A tyrosine on a helix, with phenylalanines and a leucine for company, marked the site addressed on a colicin D immunity protein domain-containing protein from Sphingobacterium. An 84-residue minibinder met this surface mainly through its first two helices. All structures here were computed, and each swap's effect was judged by comparing predicted interfaces, with nothing measured.

Target sequence: MVTIEYIKAHYLQLLTLLQQEVSLNQSAQPFLDYVLLYENKFSGTSTTADVQQLREFLRGANRFADEFSFSDRHGSQIRALIKSLYDLLDTAIS

Starting binder: SRREAIKEMAIHMINQIFFDLKKGDKDAARKVLESLKRFAAGMPELAEKLTALVKAAEGLSDEEKSKLEAEAIKAIEDYFAANQ

Predicted complex (target, then binder):
Amino acid sequence: MVTIEYIKAHYLQLLTLLQQEVSLNQSAQPFLDYVLLYENKFSGTSTTADVQQLREFLRGANRFADEFSFSDRHGSQIRALIKSLYDLLDTAIS
Amino acid sequence: SRREAIKEMAIHMINQIFFDLKKGDKDAARKVLESLKRFAAGMPELAEKLTALVKAAEGLSDEEKSKLEAEAIKAIEDYFAANQ
Repeated sequence: MVTIEYIKAHYLQLLTLLQQEVSLNQSAQPFLDYVLLYENKFSGTSTTADVQQLREFLRGANRFADEFSFSDRHGSQIRALIKSLYDLLDTAIS
Repeated sequence: SRREAIKEMAIHMINQIFFDLKKGDKDAARKVLESLKRFAAGMPELAEKLTALVKAAEGLSDEEKSKLEAEAIKAIEDYFAANQ
């Protein structure tokens, strides 16, 4: 069973990776800023409508990640985490 | 392109703000607006216009909010078209 706490843990991992990426590749900063939008949503109580907005956010993030040139060090992990988060949220609402 | 993705990301932030406003959650909308202002720090004229539109939408009907959301989206599109 997928819990919101498990999803929050993956989101925090993504933030950590993006912060590390920005420290060596500043061009990733706009993507980190976009992902940070939902920090408060993951920290607060989530309704069904909030979870659906998180899914739309992550679908967008997955698509937008293709337009950024992430470093070889973090790039595949960043993309894998985004996809995992989307899949986890999709499962949690189903 | 990265420029197109940045434009689309700004549009998504506006959609989230107006979703929160229609939900009646002004605090959530204002937090997203602050994130948008940081996102748009290099585009101060756009950030100022979007801020004004969001603040004007507070307390208005859902129909009026939708009109202001469309204006905000157009402002983003116009900014990116003019500053290529």

At the outset, binder Met9, His12 and Met13, all on helix 1, gathered around that tyrosine, target Tyr34, while helix 2 lay along target Pro30, Asp33, Leu37 and Asn40. Each mutant carried one swap in the binder and was compared with the template, meaning the best design up to that point.

The swap p.Gln16Tyr was predicted to be neutral, leaving the starting design as template. On helix 1, the glutamine had hydrogen-bonded to target Tyr38. The tyrosine spread across target Leu37, Tyr38, Gln53 and Phe57 and bonded to the Phe57 backbone instead, a broader footprint with no net gain.

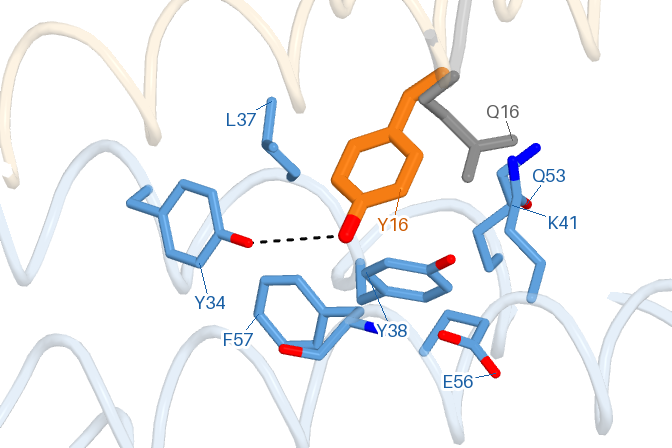
The swap p.Gln16Tyr, with the old side chain gray, the new one orange, and target residues including Leu37, Tyr38, Gln53 and Phe57 blue. These views use one predicted model apiece and draw its polar contacts as dashes; the description keeps to bonds found in a majority of the models.

On helix 2, p.Val32Leu also came out neutral in the prediction and was set aside. Leucine rested on target Leu37 as valine had, while binder His12 lost touch with target Tyr34.

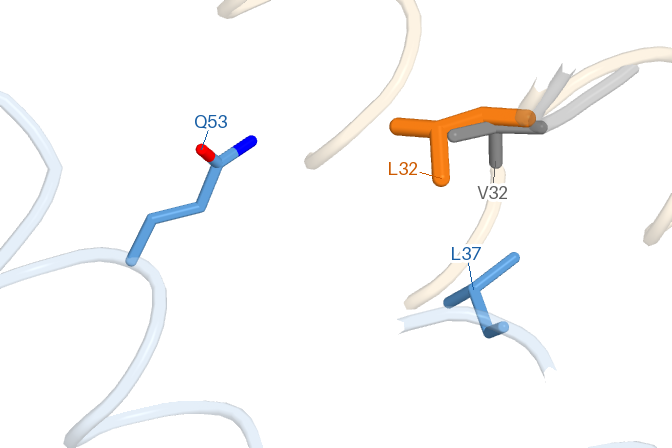
The swap p.Val32Leu beside target Leu37 and Gln53.

The p.Val32Ala mutant was predicted to boost binding and became the template. Alanine still reached target Leu37, and binder Met9 picked up target Phe31. Perhaps the small side chain let the helices settle in a way that neither valine nor leucine allowed.

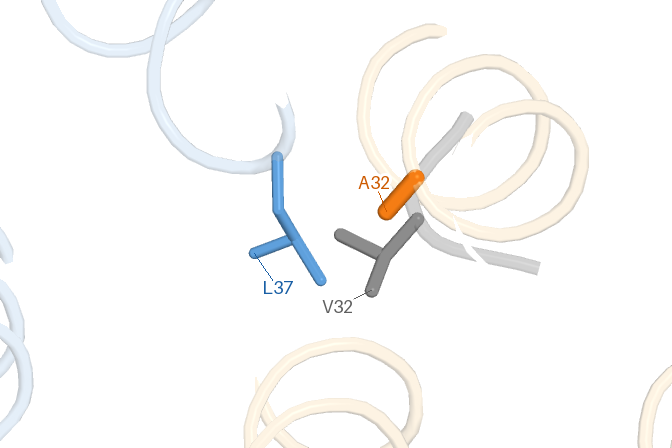
The swap p.Val32Ala with target Leu37.

With Ala32 in place, p.Gln16Leu left predicted binding about unchanged and was not kept. In this template the glutamine lay against target Leu37 and Tyr38 without a hydrogen bond. Leucine preserved those contacts and extended to target Lys41 and Gln53, to no evident advantage.

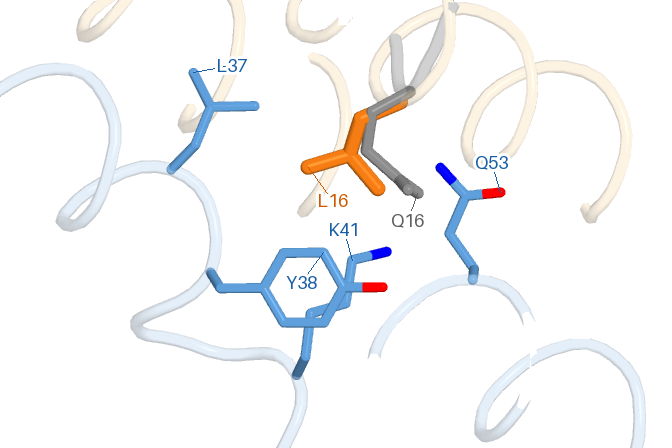
The swap p.Gln16Leu among target Leu37, Tyr38, Lys41 and Gln53.

On helix 1, p.Met13Tyr was predicted to be strongly deleterious and was discarded. Methionine had fitted against target Tyr34 and Leu37, whereas the mutant could not be placed reliably on the target. A rigid ring with a polar tip probably could not use the space that a flexible, nonpolar chain had filled.

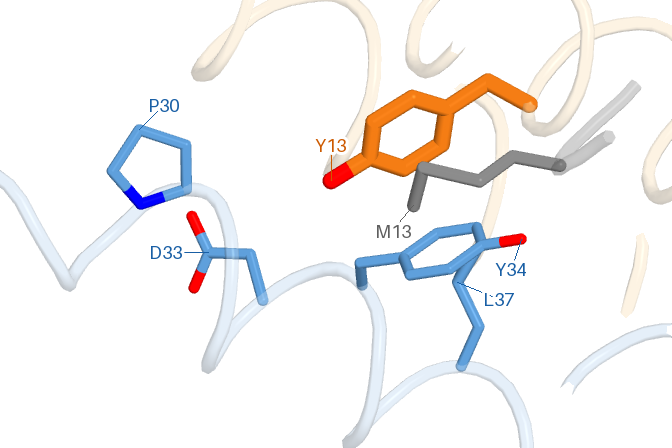
The swap p.Met13Tyr near target Pro30, Asp33, Tyr34 and Leu37.

A large boost in predicted binding came with p.Arg2Phe, which joined Ala32 in the template. At the start of helix 1, arginine had touched target Ser27 and Phe68 and hydrogen-bonded to the Ser27 backbone. Phenylalanine gave up Ser27, stayed against Phe68 and made a backbone hydrogen bond to target Glu67. Farther off, binder Gln16 reached target Lys41, and binder Arg38 formed a salt bridge with target Asp33. Pairing aromatic rings at this end may have seated the whole binder better.

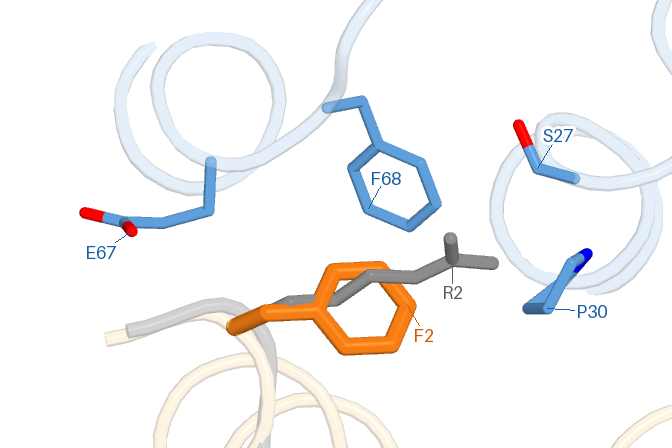
The swap p.Arg2Phe with target Ser27, Pro30, Glu67 and Phe68.

Repeated on the Phe2 template, p.Gln16Leu was predicted to diminish binding and was dropped. Here the glutamine had a hydrogen bond to target Gln53, which a leucine side chain could not supply. Leucine lay against target Leu37, Tyr38 and Gln53 but missed Lys41, and the bridge from binder Arg38 to target Asp33 disappeared. The same swap seemingly had more to lose in this background.

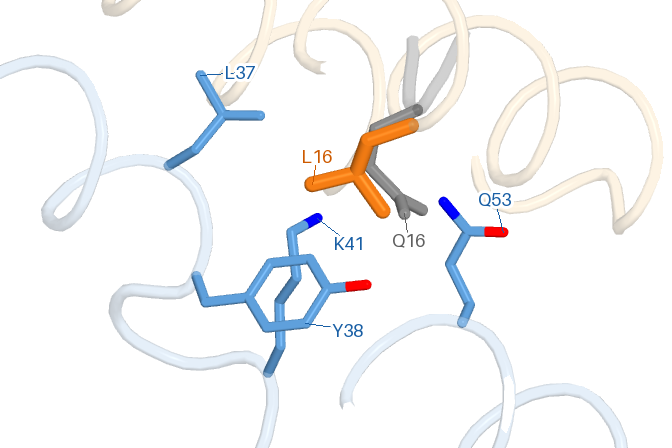
The swap p.Gln16Leu alongside target Leu37, Tyr38, Lys41 and Gln53.

At the binder's N-terminus, p.Ser1Asn was predicted to be neutral, so serine stayed. It had only grazed target Glu67, and asparagine made a backbone hydrogen bond to that residue. A bond at a presumably mobile chain end may have been worth little.

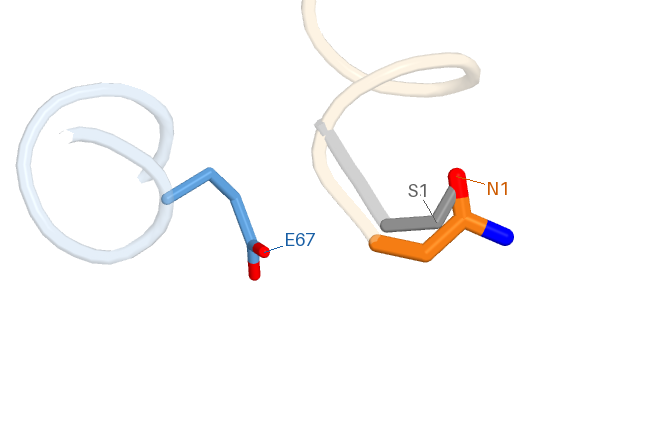
The swap p.Ser1Asn next to target Glu67.

The p.Phe39His mutant was predicted to diminish binding sharply and went no further. From helix 2, phenylalanine had covered target Pro30 and Asp33; with histidine, no dependable arrangement of the complex emerged. Proline rings pair well with aromatic faces, and the smaller, more polar imidazole was probably a poor substitute.

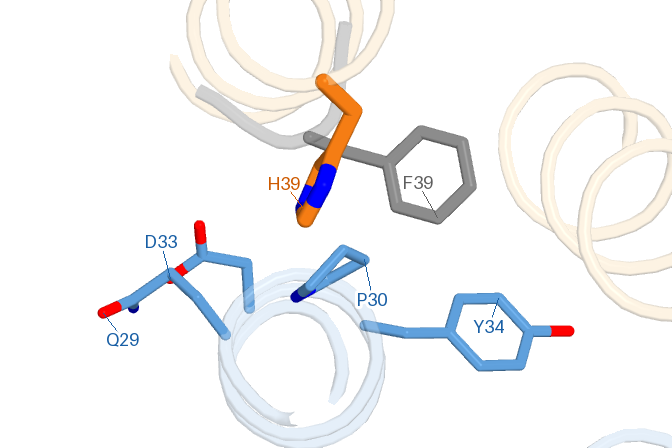
The swap p.Phe39His with target Gln29, Pro30, Asp33 and Tyr34.

For p.Ser1Tyr, the predicted effect was strongly deleterious, and the template stood. Where serine had brushed target Glu67, tyrosine found no lasting partner. Binder Phe2 also lost its backbone bond to Glu67, and binder Arg38 its bridge to target Asp33. Since asparagine had been tolerated, the ring's bulk may have shifted the binder.

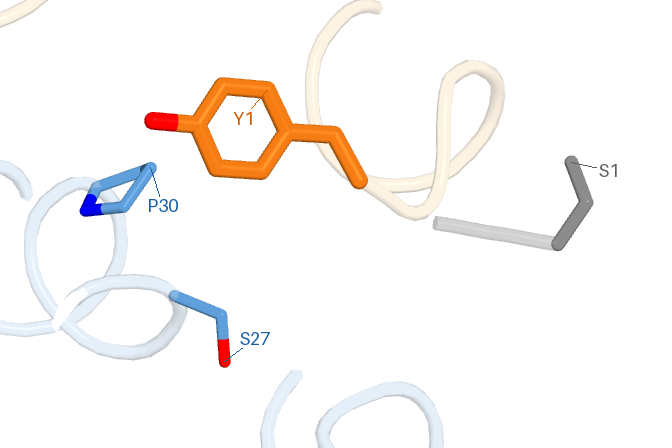
The swap p.Ser1Tyr near target Ser27 and Pro30, with the old binder laid onto the new pose.

The swap p.Met9Glu was predicted to be severely deleterious and was rejected. The methionine had nestled among target Phe31, Tyr34, Phe64 and Phe68, and the mutant had no convincing docked position. The likely cause was the cost of stripping water from a carboxylate in an aromatic pocket that offered no countercharge.

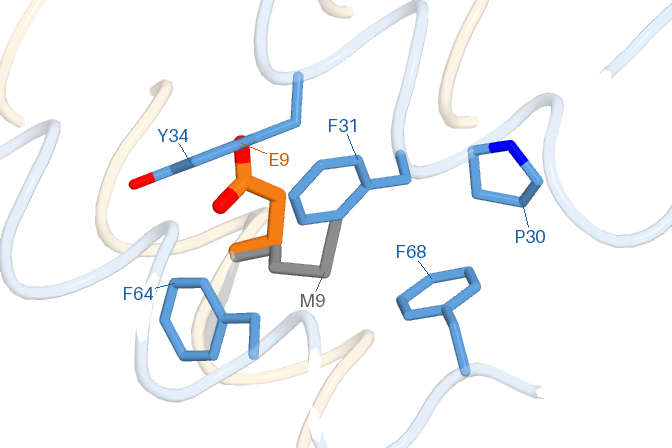
The p.Met9Glu mutant laid onto the earlier design's pose, with target Pro30, Phe31, Tyr34, Phe64 and Phe68.

One turn along helix 1, p.His12Asn was predicted to be beneficial and was carried forward. Both side chains hydrogen-bonded to target Tyr34, but histidine had leaned on target Phe64, whereas asparagine sat against Tyr34 and Phe57. New contacts also joined binder Ala5, Met13 and Phe39 to target Phe64, Phe57 and Tyr34, respectively. The smaller residue apparently let the surfaces close up while preserving the polar bond.

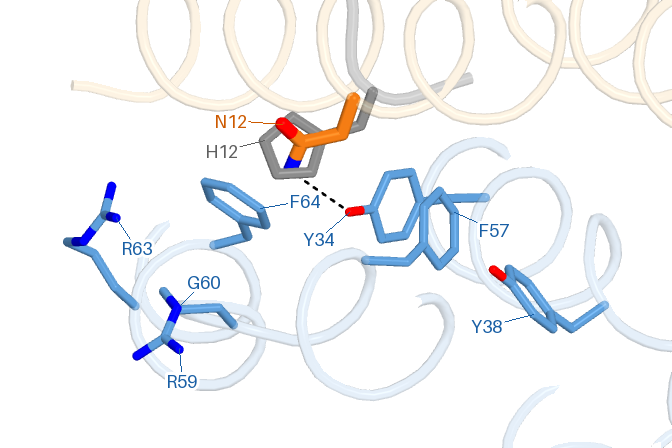
The swap p.His12Asn among target residues including Tyr34, Phe57 and Phe64.

In a binder loop, p.Gly42Asp was predicted to be neutral and was not adopted. Neither glycine nor aspartate engaged the target consistently, so the added charge presumably had little to act on.

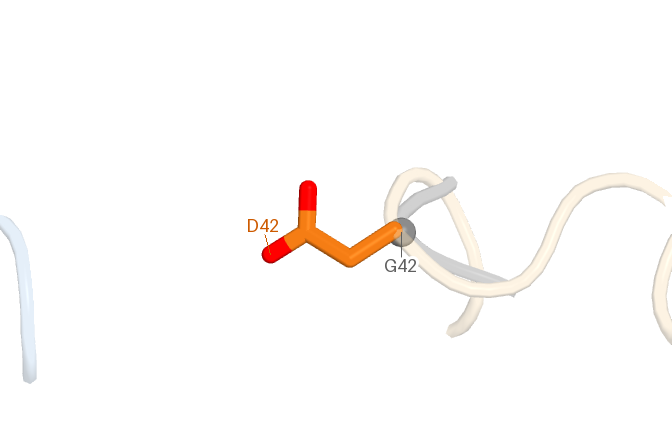
The swap p.Gly42Asp, with no target residue near enough to draw.

On the Asn12 template, p.Gln16Leu was predicted to be deleterious, and glutamine remained. Leucine kept the contacts with target Leu37, Tyr38 and Phe57 and added Lys41 and Gln53, but forfeited a hydrogen bond to Tyr38. That suggested a reading of all the position 16 mutants: leucine carried a cost whenever it removed a hydrogen bond, while tyrosine broke even by supplying its own.

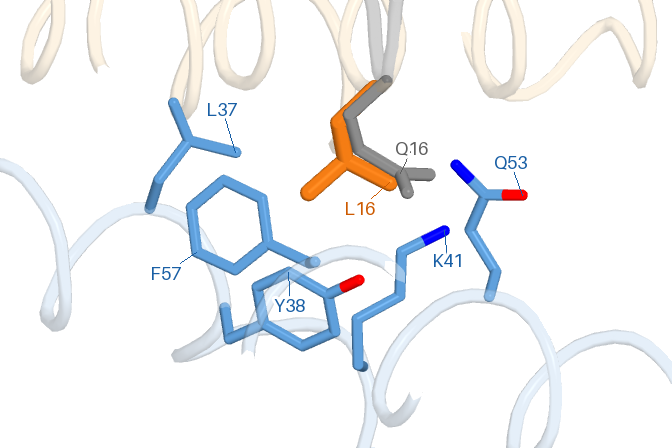
The swap p.Gln16Leu with target Leu37, Tyr38, Lys41, Gln53 and Phe57.

Predicted binding was greatly diminished by p.Arg38Tyr on helix 2, so the template held. The arginine only skimmed target Asp33 in this template, yet the mutant's placement became uncertain. So light a contact did not explain so large a loss, although the salt bridge seen earlier hinted that the positive charge mattered.

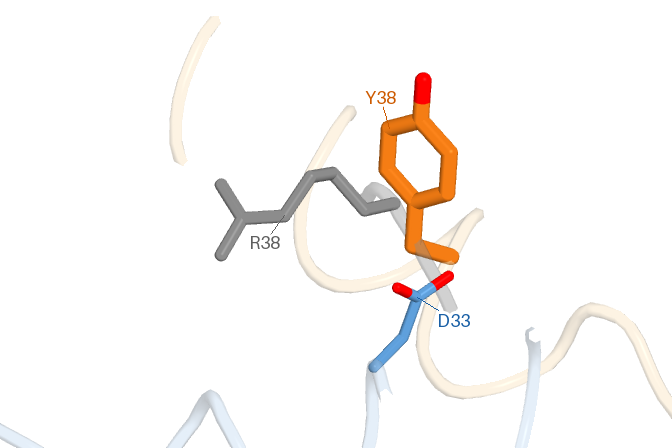
The swap p.Arg38Tyr beside target Asp33.

The p.Asp20Phe mutant was predicted to boost binding and took over as template. Aspartate, on helix 1, had formed a salt bridge with target Lys41. Phenylalanine lay against target Tyr38 and Lys41, while binder Asp25, in a loop, took up the bridge. The gain plausibly came from covering an aromatic ring and the lysine's hydrocarbon stem without leaving its charge unpaired.

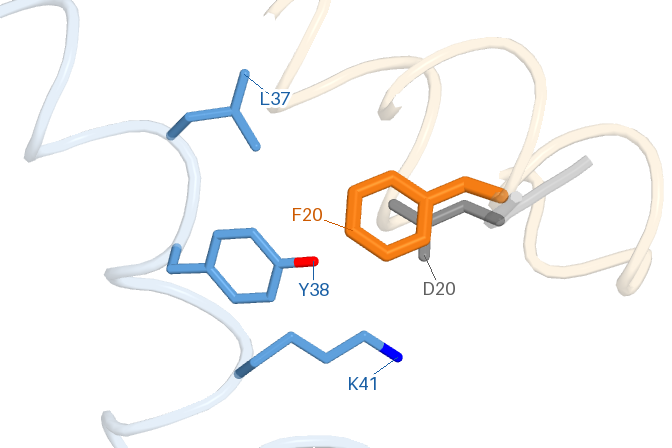
The swap p.Asp20Phe with target Leu37, Tyr38 and Lys41.

The best design overall combined p.Arg2Phe, p.His12Asn, p.Asp20Phe and p.Val32Ala. Its interface was modelled with confidence, and it was predicted to bind far better than the starting design.

Final binder: SFREAIKEMAINMINQIFFFLKKGDKDAARKALESLKRFAAGMPELAEKLTALVKAAEGLSDEEKSKLEAEAIKAIEDYFAANQ

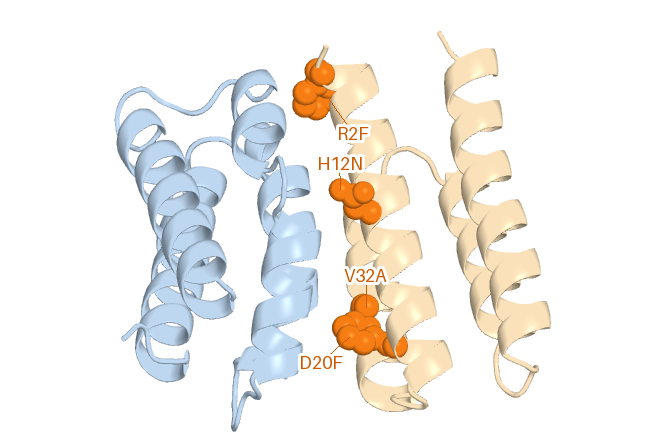
The whole final complex, with the target pale blue, the binder pale orange and the side chains that differ from the start as orange spheres.

Taken together, the predictions favored a binder that covered the target's aromatic surface with well-fitted nonpolar side chains. Flexible methionines at binder positions 9 and 13 flanked target Tyr34, and phenylalanines at positions 2, 20 and 39 met target Phe68, Tyr38 and Pro30, respectively. Small residues were preferred at binder position 32, with alanine against target Leu37, and at position 12, with asparagine bonded to target Tyr34. Position 16 was best served by a side chain able to hydrogen-bond as well as pack. Around this core, binder Glu8, Asp25 and Arg38 paired with target Arg63, Lys41 and Asp33, though of these only Arg38 was probed by a swap. The predictions argued against a negative charge at binder position 9, tyrosine at 1, 13 or 38, histidine at 39, and trading the hydrogen bond at 16 for nonpolar contact alone.